# Shaping a nanobody against an anti-sigma factor antagonist

The starting design is a 117-residue nanobody that sits against a mostly helical face of its target, the anti-sigma factor antagonist from Alteromonas sediminis.

Target sequence: MIMHIVHQQKNDGYLTVKVSGEMDSSRCAKVQPTIETIIQNGAQATVELDMSRVTFLDSSGVGLIVFMFKRLKATGGDLKLHSVNGQPRELIELLRIDKAMDVSWTHKETHRLAS

Starting design: QVQLAESGGGLVQPGGSLRLSCSASGGLSGPYIMGWYRQAPGKQRELVASIINTGDTFTNYADSVKGRFTISRDNVEKRVYLEMNNLKPEDTAVYYCNALLGSRNYWGQGTQVTVSS

Predicted structure:
């Protein structure tokens, strides 16, 4: 599966970006120019990253998310993660990324309880 | 492949301090995330602190340790520390070093921290 950025929509200080596929080392490297464009378009705005179709996240993917977060904060913007589910949710919860930035989960029985 | 070794645990009185250290060996290259987790008897392992390898430090702490614990790493990025101050009995647990490299989680053997008067 290839990582895709399939939709961008800007509205009054808000930029919604849909991401799909696997966020691993090779795929994250290939989308770097697009990420720079998102950061530029999101300057002084809130970027909401829709992760509903992201199926895999590793340390490289987390690094990319943190990179976007710091770059957006530096411009007066913000990054929010939206509709996180599956293995990406497990990793974000394990690392407590949701304590450091705004993260929302899919509402359908995706609550992760102690396993 | 990657091996983690913790040190610095022990018995300490309430209000005391400890410094945990974790060394990593065996091919820790590329983007990685390191952290400290703890497990008290009868409880699940929980995150204490994490540090992401970026230009600026990105750290995250459990609410129960904010202001008392500090995670840091050395200049060569192969060692991570947890400075624990104002220790409380509820901090008693086995503390584990963790490294996430790619999709692989690596864990140390754990070091016991006991806070008791």
């Amino acid at each position: 599966m290839i990582m895709h950025i399939v939709h961008q929509q800007k509205n009054d200080g808000y930029l919604t970006v849909k991401v799909s596929g696997e966020m691993d080392s090779s795929r994250c490297a290939k989308v770097q120019p697009t990420i720079e464009t998102i950061i530029q378009n999101g300057a002084q705005a809130t970027v909401e990253l829709d992760m509903s179709r992201v199926t895999f996240l590793d340390s490289s993917g987390v690094g990319l998310i943190v990179f976007m977060f710091k770059r957006l904060k530096a411009t007066g913007g913000d990054l929010k993660l939206h509709s996180v589910n599956g293995q990406p949710r497990e990793l974000i919860e394990l690392l407590r990324i949701d304590k450091a930035m705004d993260v929302s989960w899919t509402h359908k029985e995706t609550h992760r309880l102690a396993s | 492949q990657v091996q983690l070794a913790e040190s610095g645990g022990g018995l300490v009185q309430p209000g005391g301090s400890l410094r945990l250290s974790c060394s990593a060996s065996g091919g820790l290259s590329g983007p990685y995330i390191m952290g400290w987790y703890r497990q008290a008897p009868g409880k699940q392992r929980e995150l204490v602190a994490s540090i992401i390898n970026t230009g600026d430090t990105f750290t995250n702490y459990a609410d129960s340790v904010k202001g008392r614990f500090t995670i840091s790493r050395d200049n060569v990025e192969k060692r991570v520390y947890l400075e624990m101050n104002n220790l409380k009995p509820e901090d008693t647990a086995v503390y584990y070093c963790n490294a996430l490299l790619g999709s692989r989680n690596y864990w140390g053997q754990g070091t016991q921290v006991t806070v008791s008067s």

Numbering is sequential along each chain, not an antibody scheme. No experiments stand behind these structures or binding outcomes; all are computed predictions.

The binder's CDR1 and CDR3 loops meet around target Ser59, while CDR2 lies against target Val66, Phe69 and Lys70. The framework contacts target Leu94, Leu95 and Arg96. Each candidate changes the binder and is compared with the baseline, the best design so far.

## Candidate 1

Problem: Binder Thr54 in CDR2 grazes target Val66. If I change threonine 54 to valine, does binding go down?

Solution: No, predicted binding holds steady, and the baseline stays. Valine rests against target Gly63 and Phe67, but these contacts bring no clear gain in this design.

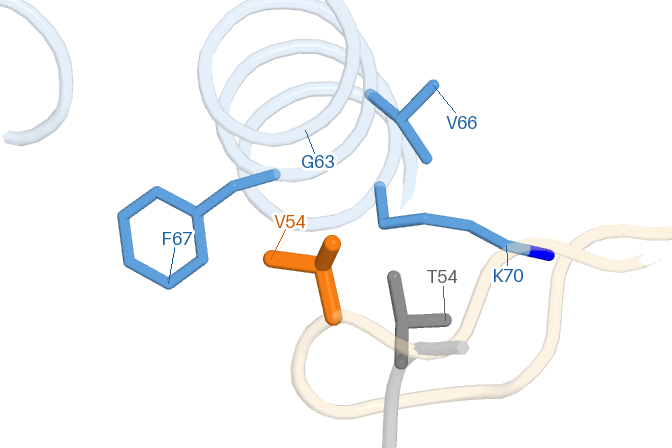
Threonine 54 (gray) to valine (orange), with target Gly63, Val66, Phe67 and Lys70 in blue. In every panel, a dashed line is a polar contact in that particular model; a bond that most other predictions lack is treated as absent in the text.

## Candidate 2

Problem: Binder Pro31 in CDR1 makes a backbone hydrogen bond to target Ser59. Is there any binding benefit from proline 31 to methionine?

Solution: Yes, a predicted benefit, so Met31 joins the baseline. It retains the hydrogen bond and adds packing against target Ser60 and Gly63. Its flexible side chain probably covers the helix surface that glycine leaves exposed.

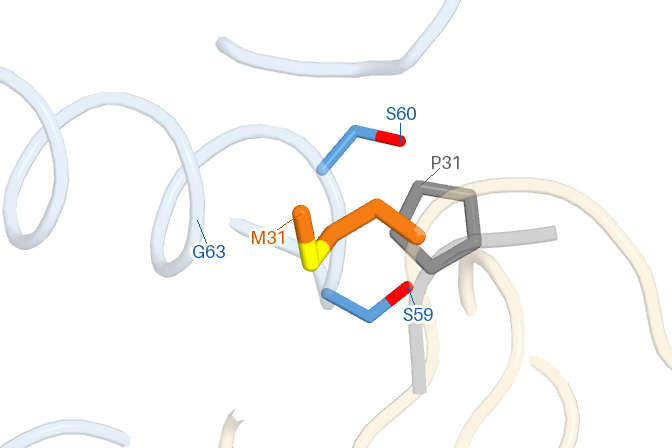
Proline 31 to methionine, with target Ser59, Ser60 and Gly63.

## Candidate 3

Problem: Binder Tyr32 in CDR1 only brushes target Ser59. Can you tell me if tyrosine 32 to aspartate compromises binding?

Solution: Yes, predicted binding is compromised, and Tyr32 stays. Aspartate makes no lasting contact, and although binder Asp56 gains contact with target Lys70, binder Met31 loses its hydrogen bond and packing. The tyrosine may hold CDR1 in shape.

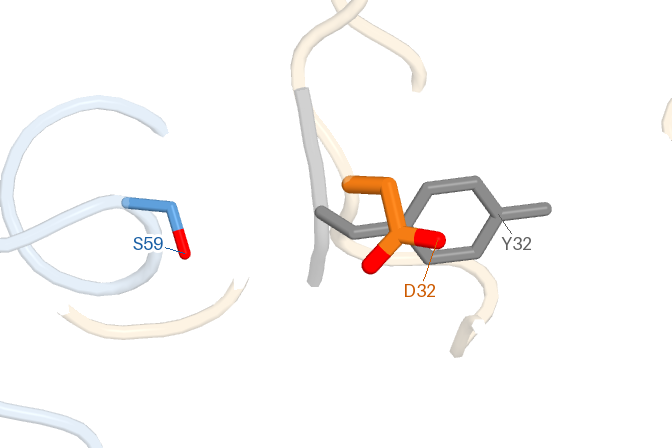
Tyrosine 32 to aspartate, with target Ser59.

## Candidate 4

Problem: With Met31 in the binder, its Thr54 now lies against target Gly63 and Val66. Would threonine 54 to valine hurt how this binder sticks?

Solution: No, it is predicted to help, and Val54 is kept. Valine retains both contacts and adds target Phe67, a suitably nonpolar partner. The same change is neutral in Candidate 1, so Met31 may seat the binder in a way that rewards it.

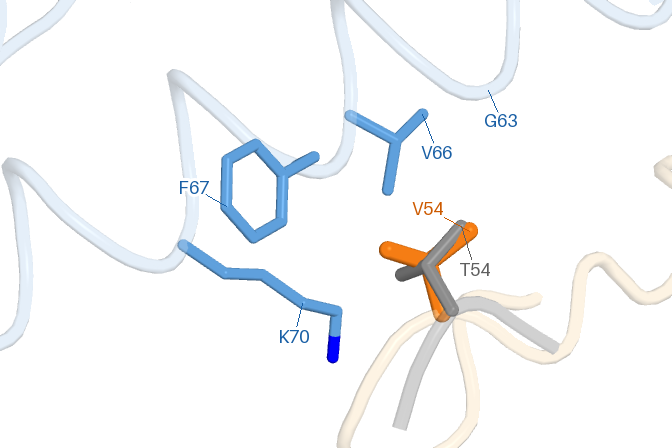
Threonine 54 to valine, with target Gly63, Val66, Phe67 and Lys70.

## Candidate 5

Problem: Binder Ile33 in CDR1 nestles against target Ser59, Val62 and Leu95. Does isoleucine 33 to serine make a weaker or stronger partner?

Solution: Much weaker, by prediction, so Ile33 stays. Serine only skims target Leu95. Polar contacts appear elsewhere, including a salt bridge from binder Asp63 to target Lys99, but apparently cannot replace the lost hydrophobic packing.

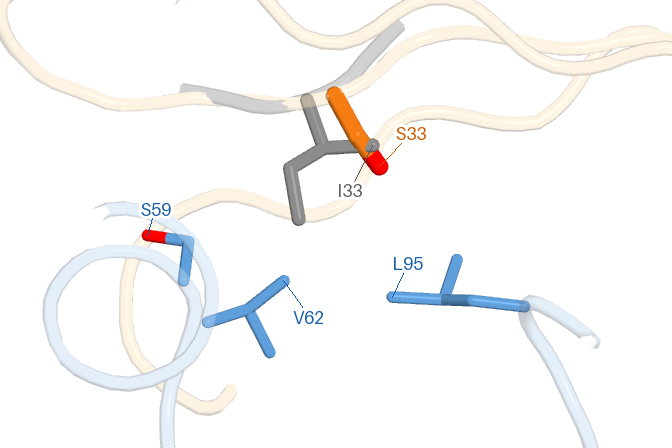
Isoleucine 33 to serine, with target Ser59, Val62 and Leu95.

## Candidate 6

Problem: Binder Leu101 in CDR3 lightly touches target Ser59. What is your call on leucine 101 to isoleucine: keep, cut or indifferent?

Solution: Cut; predicted binding worsens. Isoleucine touches target Ser59 just as lightly, so the contacts do not explain the loss.

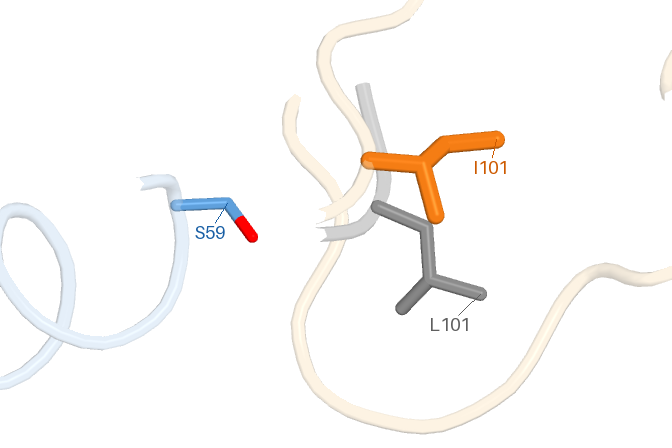
Leucine 101 to isoleucine, with target Ser59.

## Candidate 7

Problem: Binder Ile52 in CDR2 just reaches target Val62 and Val66. If I change isoleucine 52 to phenylalanine, does binding go down?

Solution: Yes, predicted binding drops sharply, and Ile52 stays. The ring presses against target Val62, Val66 and Ile97, but binder Val54 loses target Val66, and framework contacts around target Arg96 rearrange. The extra bulk may push its neighbors out of place.

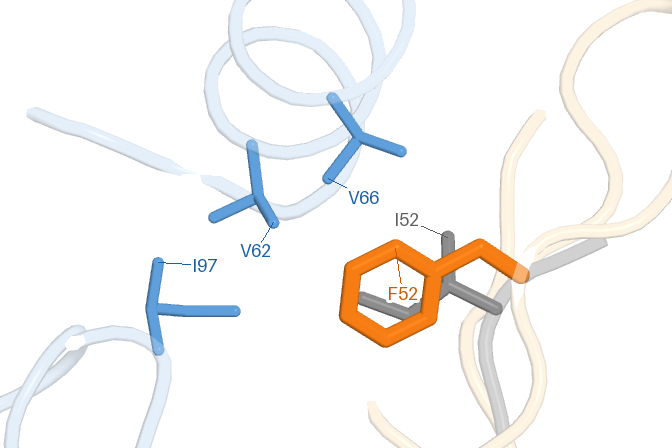
Isoleucine 52 to phenylalanine, with target Val62, Val66 and Ile97.

## Candidate 8

Problem: Binder Ser50 in CDR2 makes glancing contact with target Leu95. Is there any binding benefit from serine 50 to aspartate?

Solution: None. It is a large predicted liability and is discarded. The variant cannot be placed reliably on the target, so its contacts are unknown. Burying a charge beside target Leu95 is a plausible cause.

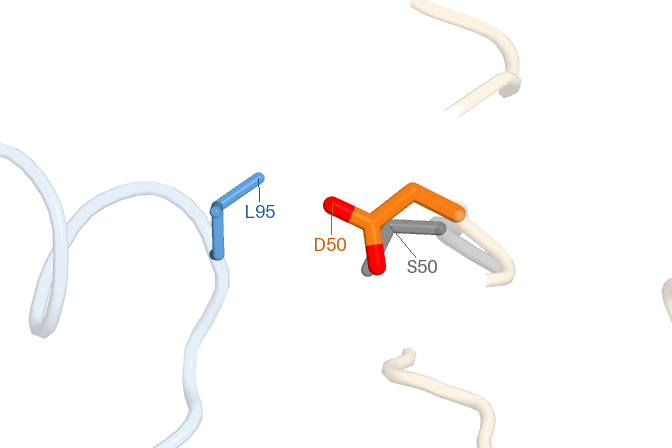
Serine 50 to aspartate, laid onto the baseline's pose, with target Leu95.

## Candidate 9

Problem: Binder Met31 contacts target Ser59, Ser60 and Gly63, while binder Phe58 in CDR2 meets target Val66, Phe69 and Ala100. Can you tell me if methionine 31 to threonine plus phenylalanine 58 to leucine compromises binding?

Solution: Yes, modelled binding is badly compromised, and neither change is kept. Threonine retains the backbone bond to target Ser59 but packs only against Ser60. Leucine touches target Val66 and Lys70, missing Phe69 and Ala100. Both smaller side chains give up packing, so the blame cannot be pinned on either.

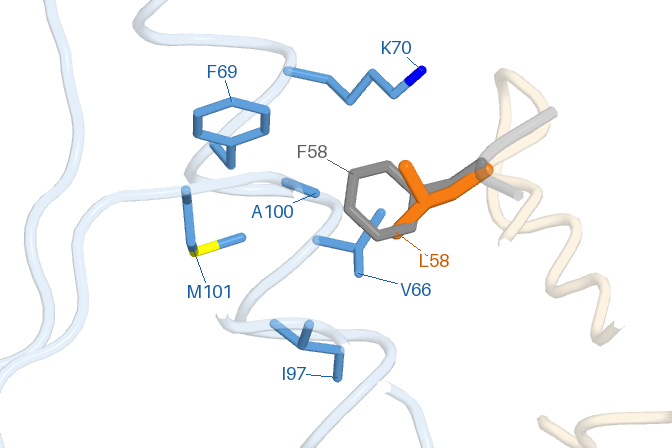
Phenylalanine 58 to leucine, with target Val66, Phe69, Lys70 and Ala100.

## Candidate 10

Problem: Binder Ser50 still only grazes target Leu95. Would serine 50 to phenylalanine hurt how this binder sticks?

Solution: No, it is expected to help, and Phe50 enters the baseline. The ring lies against target Leu95 and Ile97, probably filling hydrophobic space that serine leaves empty and aspartate suits poorly. Binder Tyr37 gains a hydrogen bond to the backbone of target Leu94, though some framework contacts with target Leu95 and Arg96 disappear.

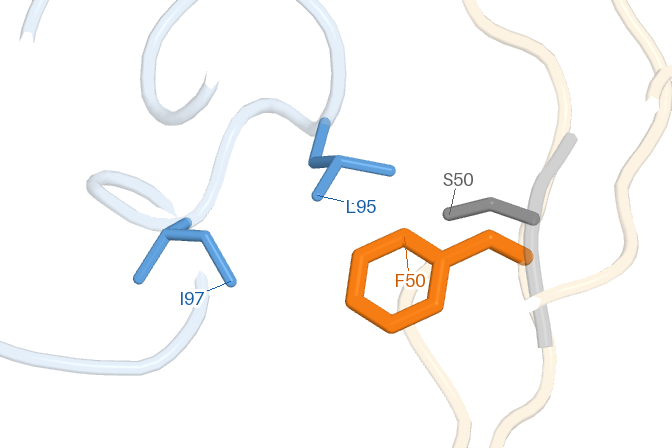
Serine 50 to phenylalanine, with target Leu95 and Ile97.

## Candidate 11

Problem: Binder Leu100 in CDR3 rests against target Ser59 and Leu91. Does leucine 100 to phenylalanine make a weaker or stronger partner?

Solution: Far weaker in the prediction, so Leu100 stays. The ring additionally reaches target Asp58 and Leu95, but binder Ile33 loses target Ser59 and Leu95, and binder Val54 loses target Val66. The larger side chain seems to crowd out existing packing.

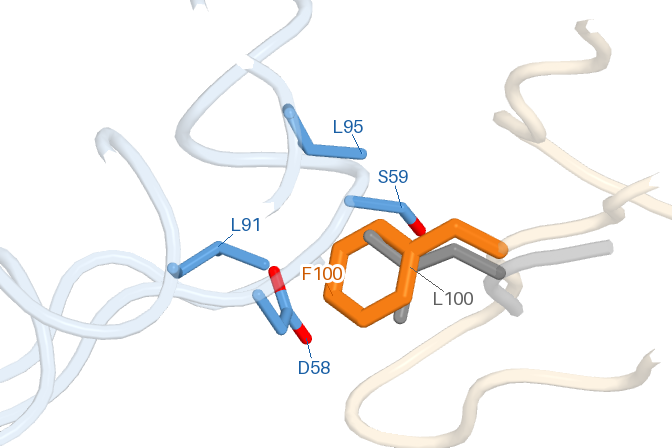
Leucine 100 to phenylalanine, with target Asp58, Ser59, Leu91 and Leu95.

## Candidate 12

Problem: Binder Gly55 in CDR2 has no stable target contact, and binder Leu101 brushes target Ser59. What is your call on glycine 55 to glutamate plus leucine 101 to asparagine: keep, cut or indifferent?

Solution: Keep both; predicted binding improves. Glutamate lies against target Phe67 and Arg71 and forms a salt bridge with the arginine, while asparagine only brushes target Ser59. Binder Asp56 loses its backbone bond to target Lys70. The charge pair is a plausible contributor, but neither change is tested alone.

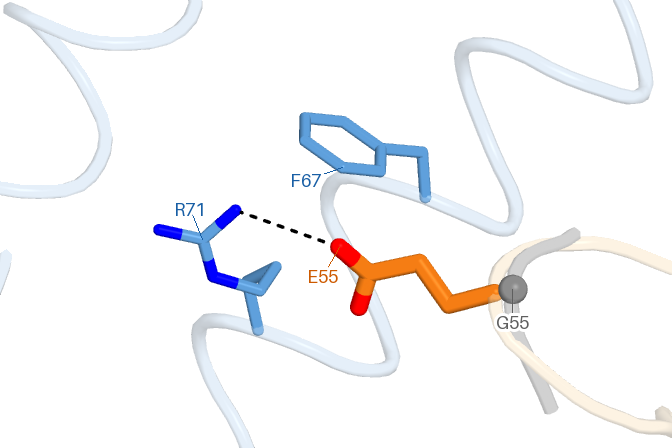
Glycine 55 to glutamate, with target Phe67 and Arg71.

## Candidate 13

Problem: Binder Phe58 sits among target Val66, Phe69, Lys70 and Ala100. If I change phenylalanine 58 to tyrosine, does binding go down?

Solution: Yes, computed binding drops steeply, and Phe58 stays. Tyrosine retains only target Val66, while binder Phe50 loses target Ile97 and binder Asp63 loses its salt bridge to target Lys99. This largely nonpolar site probably cannot accommodate the added hydroxyl.

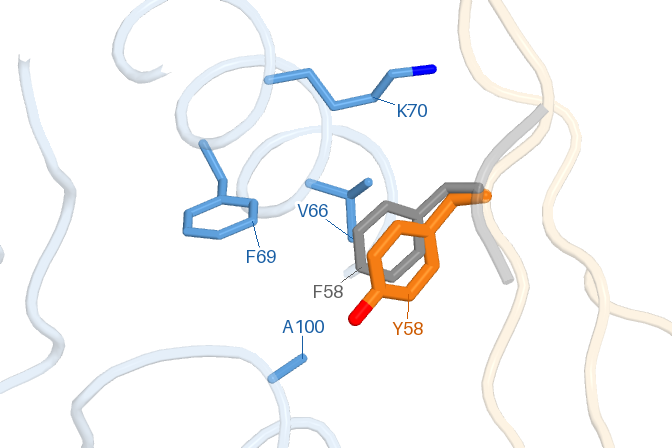
Phenylalanine 58 to tyrosine, with target Val66, Phe69, Lys70 and Ala100.

## Candidate 14

Problem: Binder Val54 touches target Gly63, Val66 and Phe67, and its backbone hydrogen bonds to target Lys70. Is there any binding benefit from valine 54 to histidine?

Solution: None. It is a predicted liability, so Val54 stays. Histidine finds no lasting contact, and binder Glu55 loses target Phe67 and its salt bridge. A bigger, more polar side chain likely fits poorly against this helix.

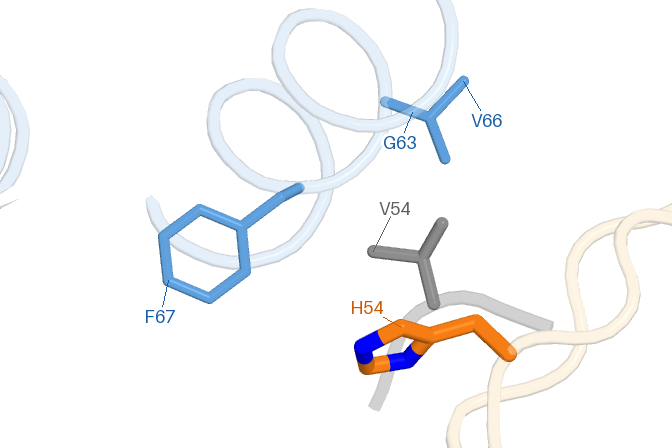
Valine 54 to histidine, with target Gly63, Val66 and Phe67.

## Candidate 15

Problem: Binder Leu100 contacts target Ser59 and Leu91. Can you tell me if leucine 100 to tyrosine compromises binding?

Solution: Yes, predicted binding is severely compromised, and Leu100 stays. No trustworthy bound arrangement emerges, so the contacts cannot be read. Together with Candidate 11, this suggests that aromatic rings are too bulky here.

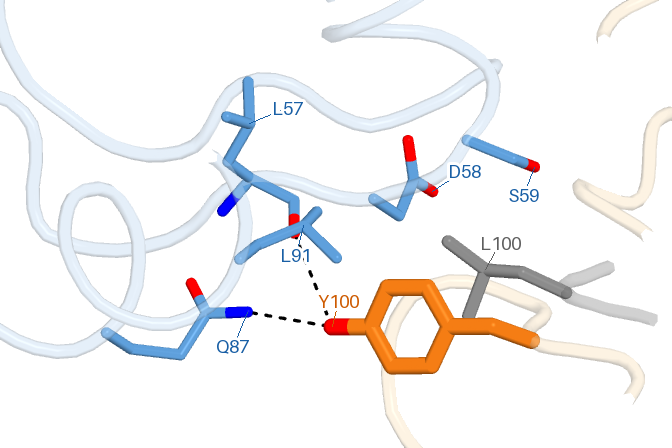
Leucine 100 to tyrosine, with target Leu57, Asp58, Ser59, Gln87 and Leu91.

## Candidate 16

Problem: Binder Ile52 skims target Ser59, Val62, Gly63 and Val66. Would isoleucine 52 to leucine hurt how this binder sticks?

Solution: No, no real effect is predicted, and the baseline keeps Ile52. Leucine settles against target Val66. Being the same size as isoleucine, it probably avoids the crowding inferred for phenylalanine.

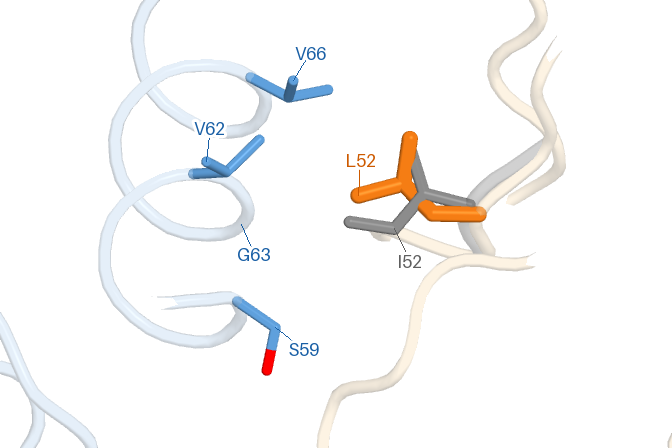
Isoleucine 52 to leucine, with target Ser59, Val62, Gly63 and Val66.

## Candidate 17

Problem: Binder Glu55 touches target Phe67 and pairs with target Arg71. Does glutamate 55 to arginine make a weaker or stronger partner?

Solution: Much weaker, as modelled, so Glu55 stays. Arginine holds no stable contact, and binder Val54 loses target Phe67 and its bond to target Lys70. Repulsion from the target's positive Lys70 and Arg71 is the likely reason.

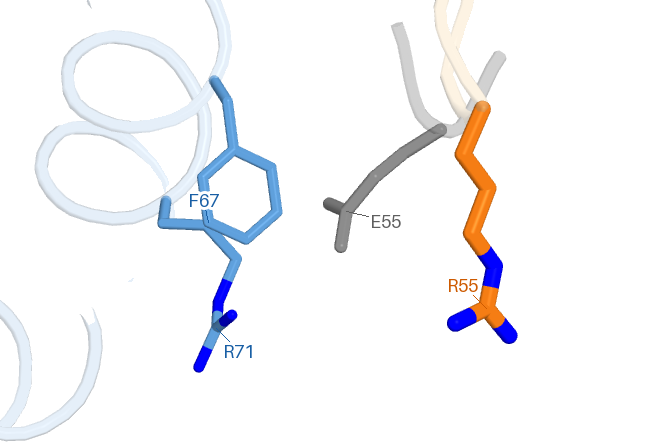
Glutamate 55 to arginine, with target Phe67 and Arg71.

## Candidate 18

Problem: Binder Phe58 contacts target Val66, Phe69, Lys70 and Ala100. What is your call on phenylalanine 58 to glycine: keep, cut or indifferent?

Solution: Cut; predicted binding worsens greatly. Glycine keeps none of those contacts, and the binder's Val54 backbone bond and Glu55 salt bridge also vanish. The ring probably anchors much of CDR2.

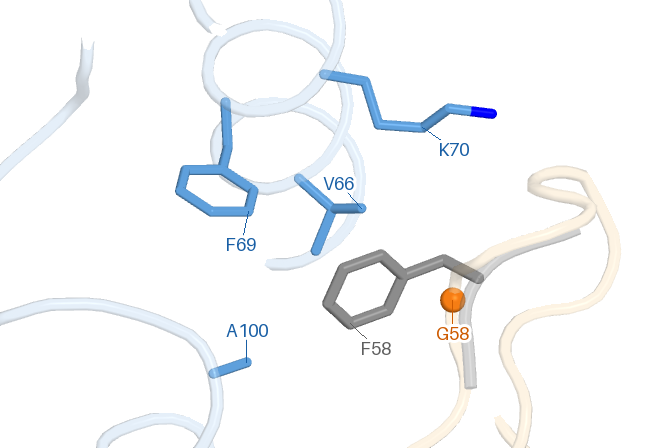
Phenylalanine 58 to glycine, with target Val66, Phe69, Lys70 and Ala100.

## Candidate 19

Problem: Binder Ile33 lies against target Ser59, Val62 and Leu95. If I change isoleucine 33 to valine, does binding go down?

Solution: No, predicted binding holds about steady, and Ile33 stays. Valine reaches the same residues more lightly. Unlike serine, it apparently preserves enough hydrophobic bulk.

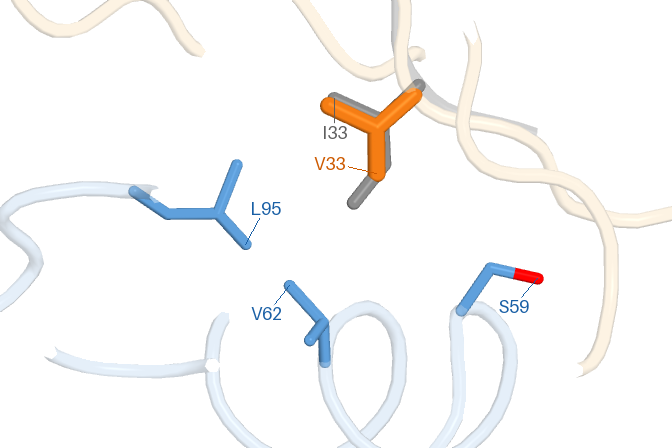
Isoleucine 33 to valine, with target Ser59, Val62 and Leu95.

## What this target wants

The best design is Candidate 12, which carries Met31, Phe50, Val54, Glu55 and Asn101. It is predicted to bind far better than the starting design, with a confidently modelled interface.

Final design: QVQLAESGGGLVQPGGSLRLSCSASGGLSGMYIMGWYRQAPGKQRELVAFIINVEDTFTNYADSVKGRFTISRDNVEKRVYLEMNNLKPEDTAVYYCNALNGSRNYWGQGTQVTVSS

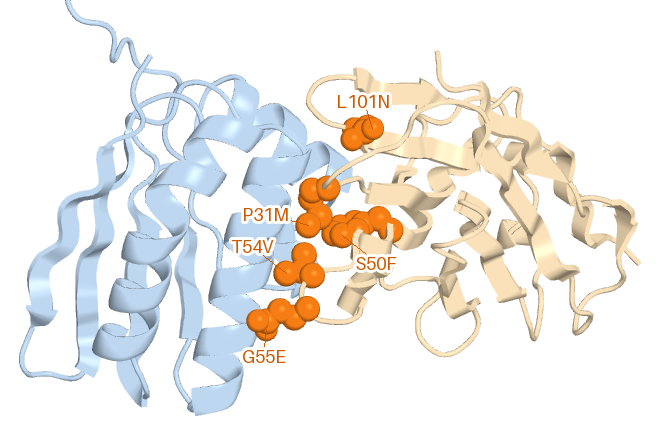
The final complex, with the target pale blue, the binder pale orange and side chains that differ from the start as orange spheres.

The predictions favor nonpolar side chains sized to their sites. Binder position 58 prefers phenylalanine against target Val66, Phe69 and Ala100, as does position 50 against target Leu95 and Ile97. Aliphatic residues suit the surrounding binder positions: isoleucine or valine at 33, isoleucine or leucine at 52, leucine at 100, and valine at 54 once methionine occupies 31.

Polar contacts complete the favored interface. Binder Glu55 and Asp63 pair with target Arg71 and Lys99, respectively. The binder's backbone hydrogen bonds to target Ser59 and Lys70, and its Tyr37 and Asn60 bond to the target's backbone from Leu94 to Arg96.

In the binder, the predictions disfavor aromatic rings at 52 and 100, aspartate at 32 or 50, serine at 33, histidine at 54, arginine at 55, tyrosine or glycine at 58, and isoleucine at 101. Extra contacts at one position do not guarantee better predicted binding, so judge each change by what happens to its neighbors too.